Substitutions in a minibinder against a Burkholderia peptidyl-prolyl isomerase

The target was a peptidyl-prolyl cis-trans isomerase from Burkholderia multivorans.

Target sequence: MSVITTASGLKYEDLTEGTGAEAQAGQTVSVHYTGWLTDGQKFDSSKDRNDPFAFVLGGGMVIKGWDEGVQGMKVGGVRRLTIPPQLGYGVRGAGGVIPPNATLVFEVELLAV

Starting binder: QSIEEKLQRNKEKMAKLKEILEEFKEEVKGKSREEKIEIFDKKEEEINKYMIPPMDAKSYEEMLDLI

Backbone model:
Amino acid sequence: MSVITTASGLKYEDLTEGTGAEAQAGQTVSVHYTGWLTDGQKFDSSKDRNDPFAFVLGGGMVIKGWDEGVQGMKVGGVRRLTIPPQLGYGVRGAGGVIPPNATLVFEVELLAV
Amino acid sequence: QSIEEKLQRNKEKMAKLKEILEEFKEEVKGKSREEKIEIFDKKEEEINKYMIPPMDAKSYEEMLDLI
Repeated sequence: MSVITTASGLKYEDLTEGTGAEAQAGQTVSVHYTGWLTDGQKFDSSKDRNDPFAFVLGGGMVIKGWDEGVQGMKVGGVRRLTIPPQLGYGVRGAGGVIPPNATLVFEVELLAV
Repeated sequence: QSIEEKLQRNKEKMAKLKEILEEFKEEVKGKSREEKIEIFDKKEEEINKYMIPPMDAKSYEEMLDLI
């Protein structure tokens, strides 16, 4: 319902509240996601590949906005993350897909912890 | 694939990016800026195979800093 802005500048909004186990740092989590630039351009989706993405939460495998923003989600939940550049790919971007100084929007569905 | 298998696949992608960075560090020693750019351009295609958002881009950023 409400958009929350954290001290780091991350914004998040729970679109669907999960009912299952809560994701905590140190756990391996599995998600589906879709990512957009702020102009609405989709740059990726795990759903398009039917390939859930797994990572160790808080482990530095993903951009900072994800390591912060996925914590506290419950399985079955969908959270929108609005990630400022300093929590994403910064002034350099990511070659070929993310431009410099991009704010990123993700919808992340927590599938399992 | 299980969650553990998917995690291992992503860890391997991360390790490959670090390998590319270490190779780049050695290849650019003593090179001109123009030569470093040519070496980087050859590696960028391989980097894009492994660096998929939301994956961290630290190795990519370090490579750019060496140019």

All structures and binding effects described here were computed, not measured in the laboratory.

The first candidate, Ile52Glu, was predicted to perform on par with the starting design. In this binder loop, isoleucine had only grazed target Asp44, and glutamate only grazed target Tyr89, finding no partner for its charge. The starting design remained the running best.

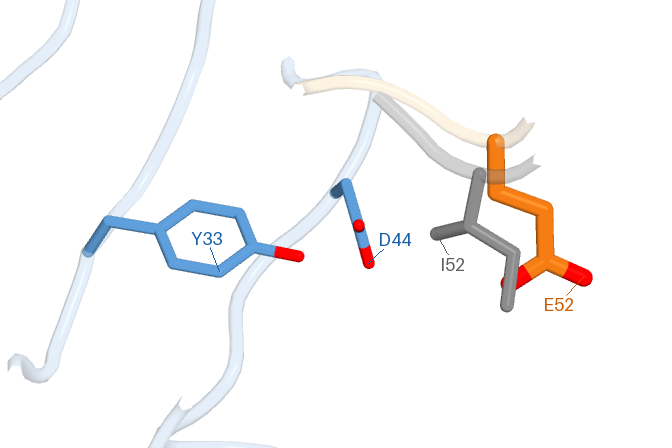
Ile52Glu near target Tyr33 and Asp44, with the old side chain gray, the new one orange and target residues blue. Throughout, dashed lines are the polar contacts of just the one model drawn; the text goes by what most predictions agree on, which may be fewer bonds.

Owing to Lys6Tyr, the modelled complex weakened greatly. Lys6, in the binder's first helix, had formed a salt bridge with target Asp51 and rested against target Pro52. The variant could not be placed reliably, perhaps because a bulky, neutral ring cannot replace that charge pairing.

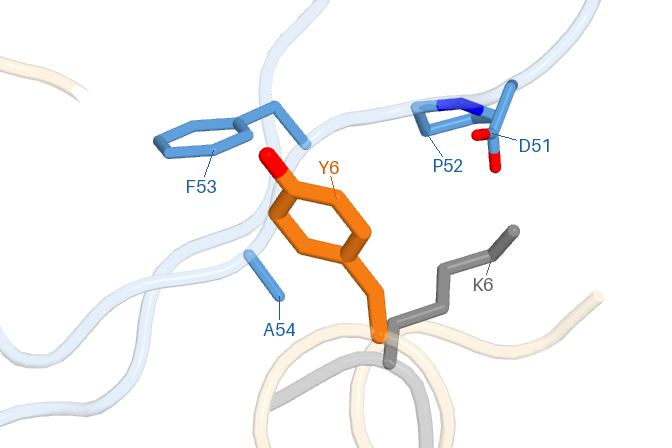
Lys6Tyr laid onto the earlier design's pose, beside target Asp51, Pro52, Phe53 and Ala54.

Ile52Met yielded a predicted binder equivalent to the running best and was not kept. Like glutamate, methionine exchanged a glancing contact with target Asp44 for one with target Tyr89, suggesting that this side chain contributed little in the starting loop.

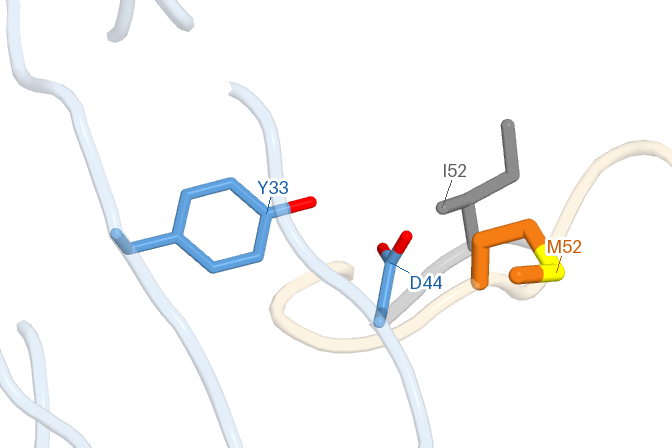
Ile52Met near target Tyr33 and Asp44.

With Leu7Gln, the binder appeared to bind less tightly in the model. Leu7, in the first helix, had lain against target Thr28, Ala54, Phe55, Val56 and Met61. Glutamine lost Met61, and its polar amide probably suited this largely hydrophobic patch poorly.

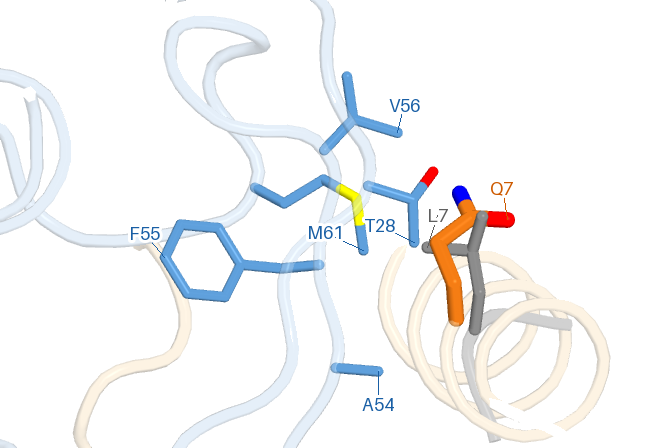
Leu7Gln among target Thr28, Ala54, Phe55, Val56 and Met61.

The Leu7Glu variant also performed worse than the running best in the prediction. It too lost target Met61 while keeping leucine's other neighbours. Since neutral and charged replacements both suffered, the likely common cost was the loss of hydrophobic packing.

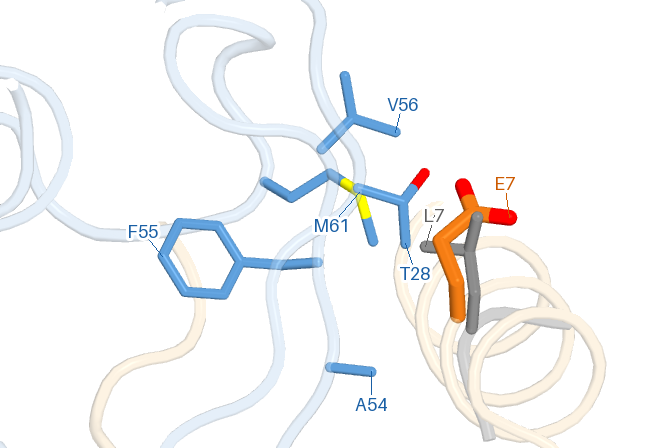
Leu7Glu among target Thr28, Ala54, Phe55, Val56 and Met61.

Owing to Pro53Phe, the predicted complex strengthened, and this candidate became the running best. The binder's loop proline had touched target Phe43, Tyr89, Val97 and Ile98. Phenylalanine kept these and reached target Ala94, while its backbone hydrogen bond moved from target Tyr33 to Asp44. The larger ring plausibly filled this hydrophobic pocket better, though contacts also shifted elsewhere: binder Glu44 met target Gly95, and binder Met51 left Ala94.

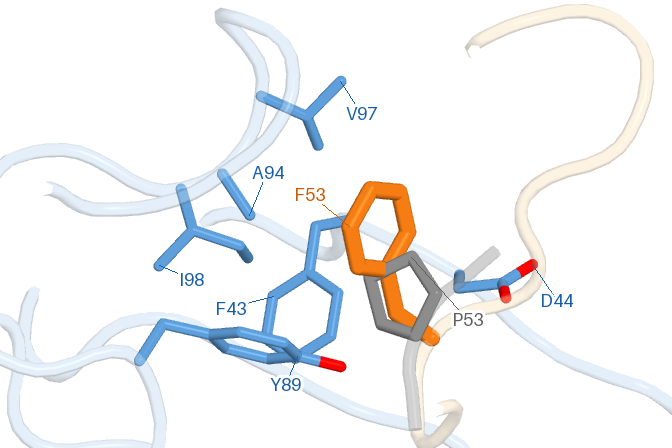
Pro53Phe with target Phe43, Asp44, Tyr89, Ala94, Val97 and Ile98.

Lys58Asn, applied to this new running best, yielded a looser predicted binder. Lys58, in the third helix, had merely brushed target Gly60, and asparagine made no lasting contact. Binder Glu61 also lost a backbone hydrogen bond to target Arg92, but these small changes did not clearly explain the result.

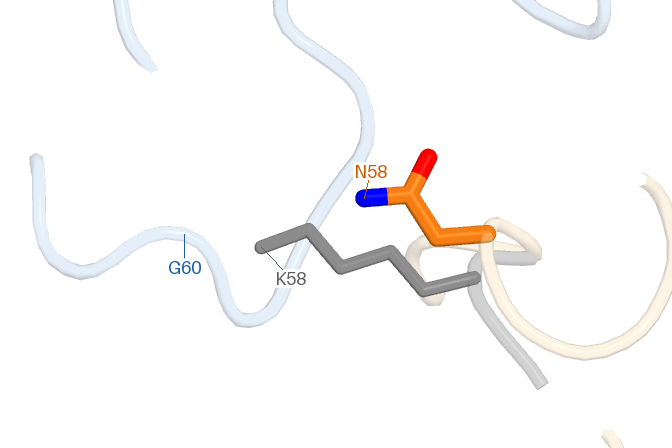
Lys58Asn near target Gly60.

With Asp65Tyr, the modelled binder appeared to hold the target less tightly. Asp65, in the third helix, had formed a salt bridge with target Arg92, which tyrosine scarcely reached. Binder Glu61 again lost its bond to that arginine. Removing the complementary charge was the likeliest cause.

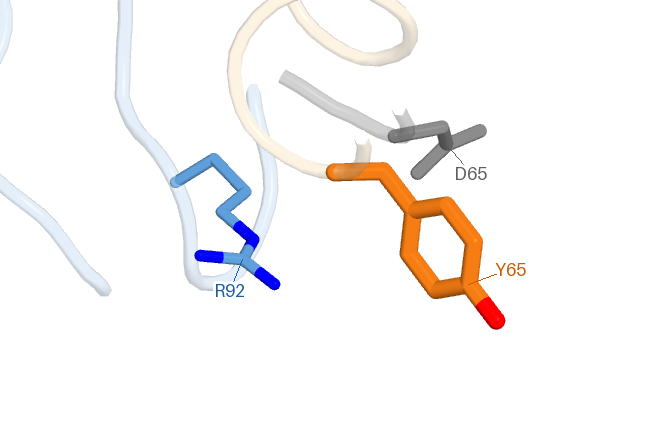
Asp65Tyr beside target Arg92.

The Pro54Thr variant was predicted to perform far worse than the running best. The binder's loop proline had sat among target Tyr33, Phe53, Val62, Trp66 and Phe106, with its backbone hydrogen-bonded to target Ile63 and Tyr89. Threonine gave no dependable pose. Proline's ring probably both fitted this aromatic pocket and held the backbone in position for those bonds.

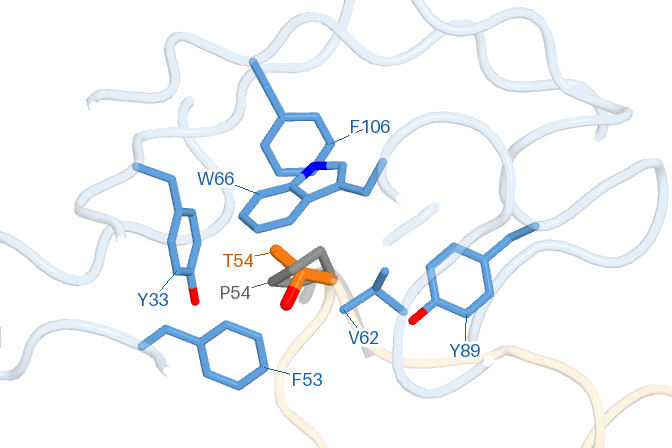
Pro54Thr with target Tyr33, Phe53, Val62, Trp66, Tyr89 and Phe106.

Owing to Pro54Asn, the computed complex likewise weakened sharply. Its pose was too uncertain for new contacts to be read. Asparagine lacks proline's backbone constraint and would bring a polar amide into the same hydrophobic pocket.

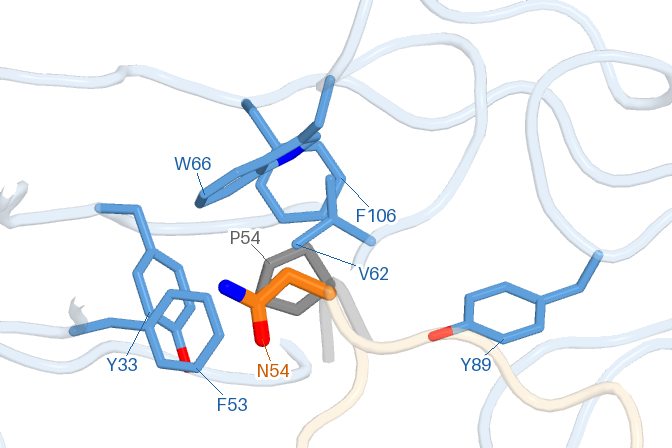
Pro54Asn with target Tyr33, Phe53, Val62, Trp66, Tyr89 and Phe106.

Ile3Arg yielded a binder with about the same predicted affinity as the running best and was not adopted. Ile3, early in the first helix, had touched target Thr28, Val29 and Ser30. Arginine retained these, reached target Ala112 and Val113, and hydrogen-bonded to the backbones of Thr28 and Val113. The cost of immobilising and desolvating a long, charged side chain may have offset the added contacts.

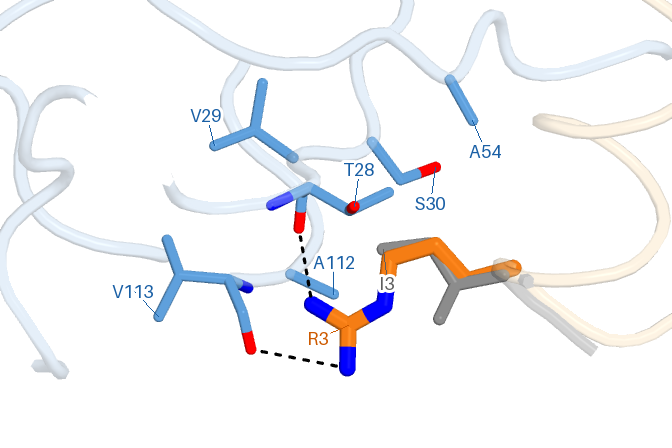
Ile3Arg with target Thr28, Val29, Ser30, Ala112 and Val113.

With Pro54Leu, the binder appeared to bind far less tightly in the prediction. Although leucine is hydrophobic, it gave no more reliable a pose than threonine or asparagine had. The pocket around target Trp66 therefore seemed to need proline's compact shape or fixed backbone, beyond simple hydrophobicity.

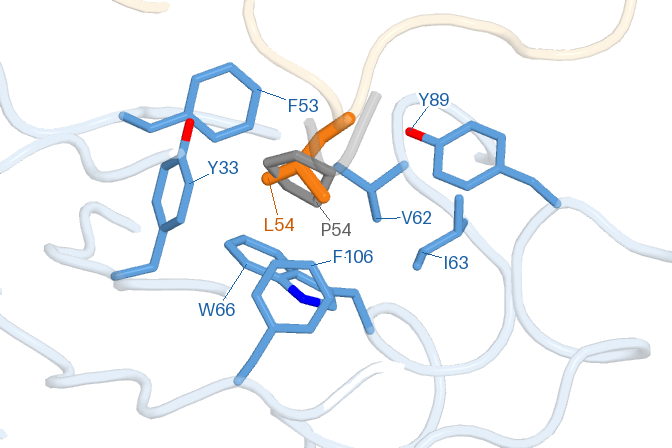
Pro54Leu with target Tyr33, Phe53, Val62, Ile63, Trp66, Tyr89 and Phe106.

The Met51Leu variant performed on par with the running best in the model and was set aside. Methionine, in the binder loop, had leaned on target Tyr89, whereas leucine just skimmed target Ala94. Binder Glu61 lost its bond to target Arg92 here too, so that loss alone was unlikely to explain the Lys58Asn result.

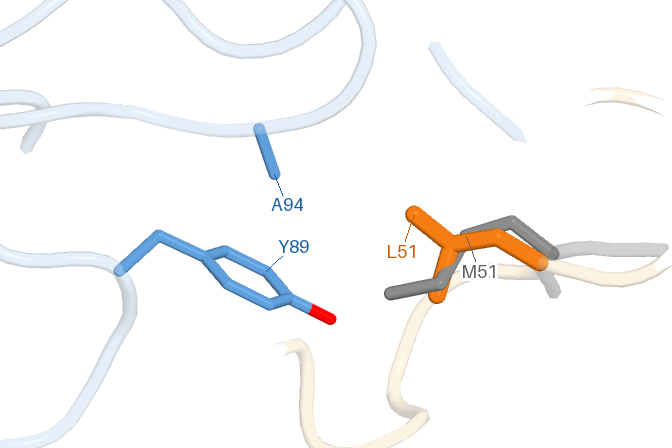
Met51Leu near target Tyr89 and Ala94.

Owing to Ile52Glu, now applied alongside Pro53Phe, the predicted complex strengthened, and this candidate became the running best. Isoleucine had been in only faint contact with target Tyr33, Asp44, Arg49 and Phe53. Glutamate formed a salt bridge with Arg49, hydrogen-bonded to Tyr33 and lay against target Phe53. These gains apparently outweighed the nearby negative charge of target Asp51 and the lost contact between binder Pro54 and target Phe106. The same substitution had made little difference in the starting design, so Pro53Phe had probably repositioned the loop and brought these partners within reach.

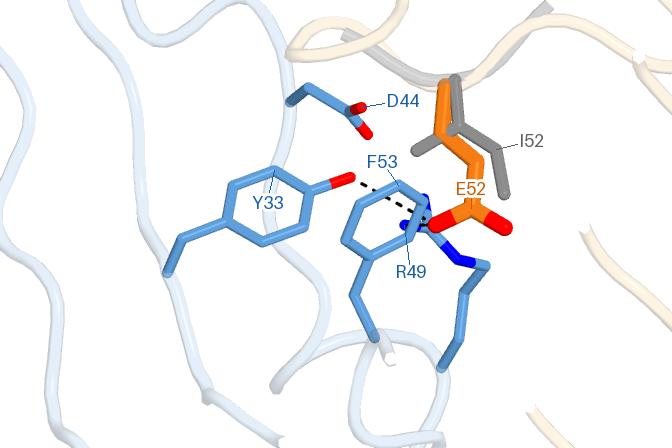
Ile52Glu with target Tyr33, Asp44, Arg49 and Phe53.

Phe53Met, applied to this doubly substituted binder, yielded a looser predicted complex. Methionine kept most of phenylalanine's contacts and added a hydrogen bond from its backbone to target Tyr33, but, like the original proline, it missed target Ala94. A broad, rigid ring seemed to fill the pocket better than a flexible chain.

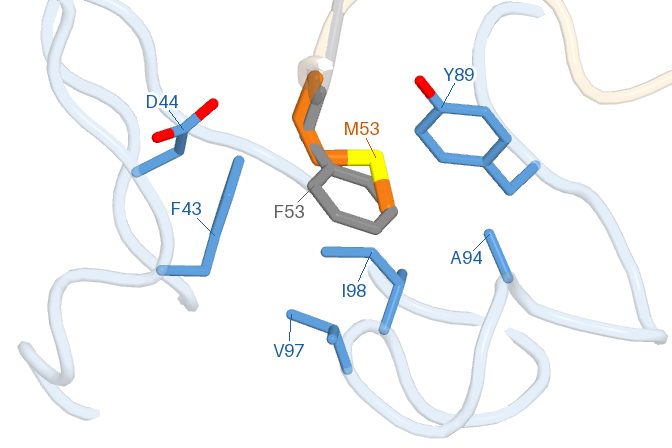
Phe53Met with target Phe43, Asp44, Tyr89, Ala94, Val97 and Ile98.

With Leu7Gln, tried on the same running best, the binder was predicted to bind less tightly. Glutamine once more lost target Met61. Binder Glu52 no longer lay close to the like charge of target Asp51, but any relief was evidently too small to compensate.

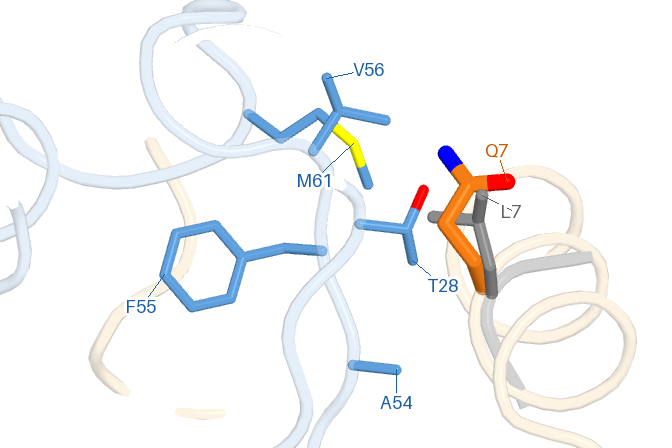
Leu7Gln among target Thr28, Ala54, Phe55, Val56 and Met61.

The best design overall carried Ile52Glu/Pro53Phe. It was predicted to bind far better than the starting design, and its interface was modelled with confidence.

Final binder: QSIEEKLQRNKEKMAKLKEILEEFKEEVKGKSREEKIEIFDKKEEEINKYMEFPMDAKSYEEMLDLI

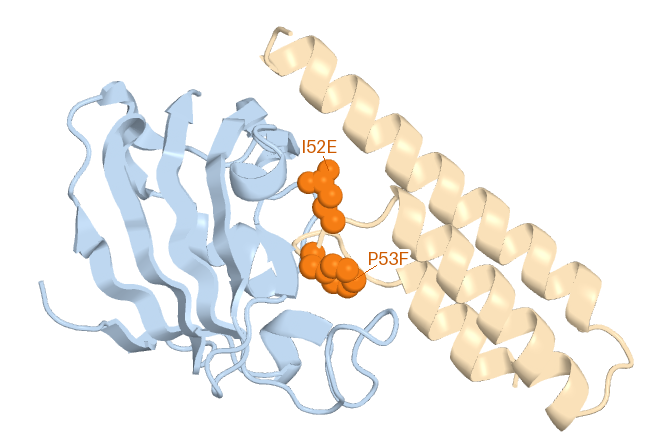
The whole final complex, with the target pale blue, the binder pale orange and the substituted side chains Glu52 and Phe53 as orange spheres.

For this target, the predictions favored a binder loop that filled adjoining hydrophobic pockets: proline at position 54, against target Tyr33, Phe53, Val62 and Trp66, and phenylalanine at 53, among target Phe43, Tyr89, Ala94, Val97 and Ile98. With that phenylalanine in place, they favored glutamate at 52, paired with target Arg49 and Tyr33. On the flanking helices, they preferred leucine at 7, reaching target Met61, a positive side chain at 6 facing target Asp51, and a negative one at 65 facing target Arg92. Lysine was also preferred to asparagine at 58, for unclear reasons, while binder positions 3 and 51 tolerated the substitutions tried. The changes to avoid, on these predictions, were replacing Pro54, putting polar side chains at 7, exchanging the ring at 53 for methionine, and giving up the salt bridge at 6 or 65 for tyrosine.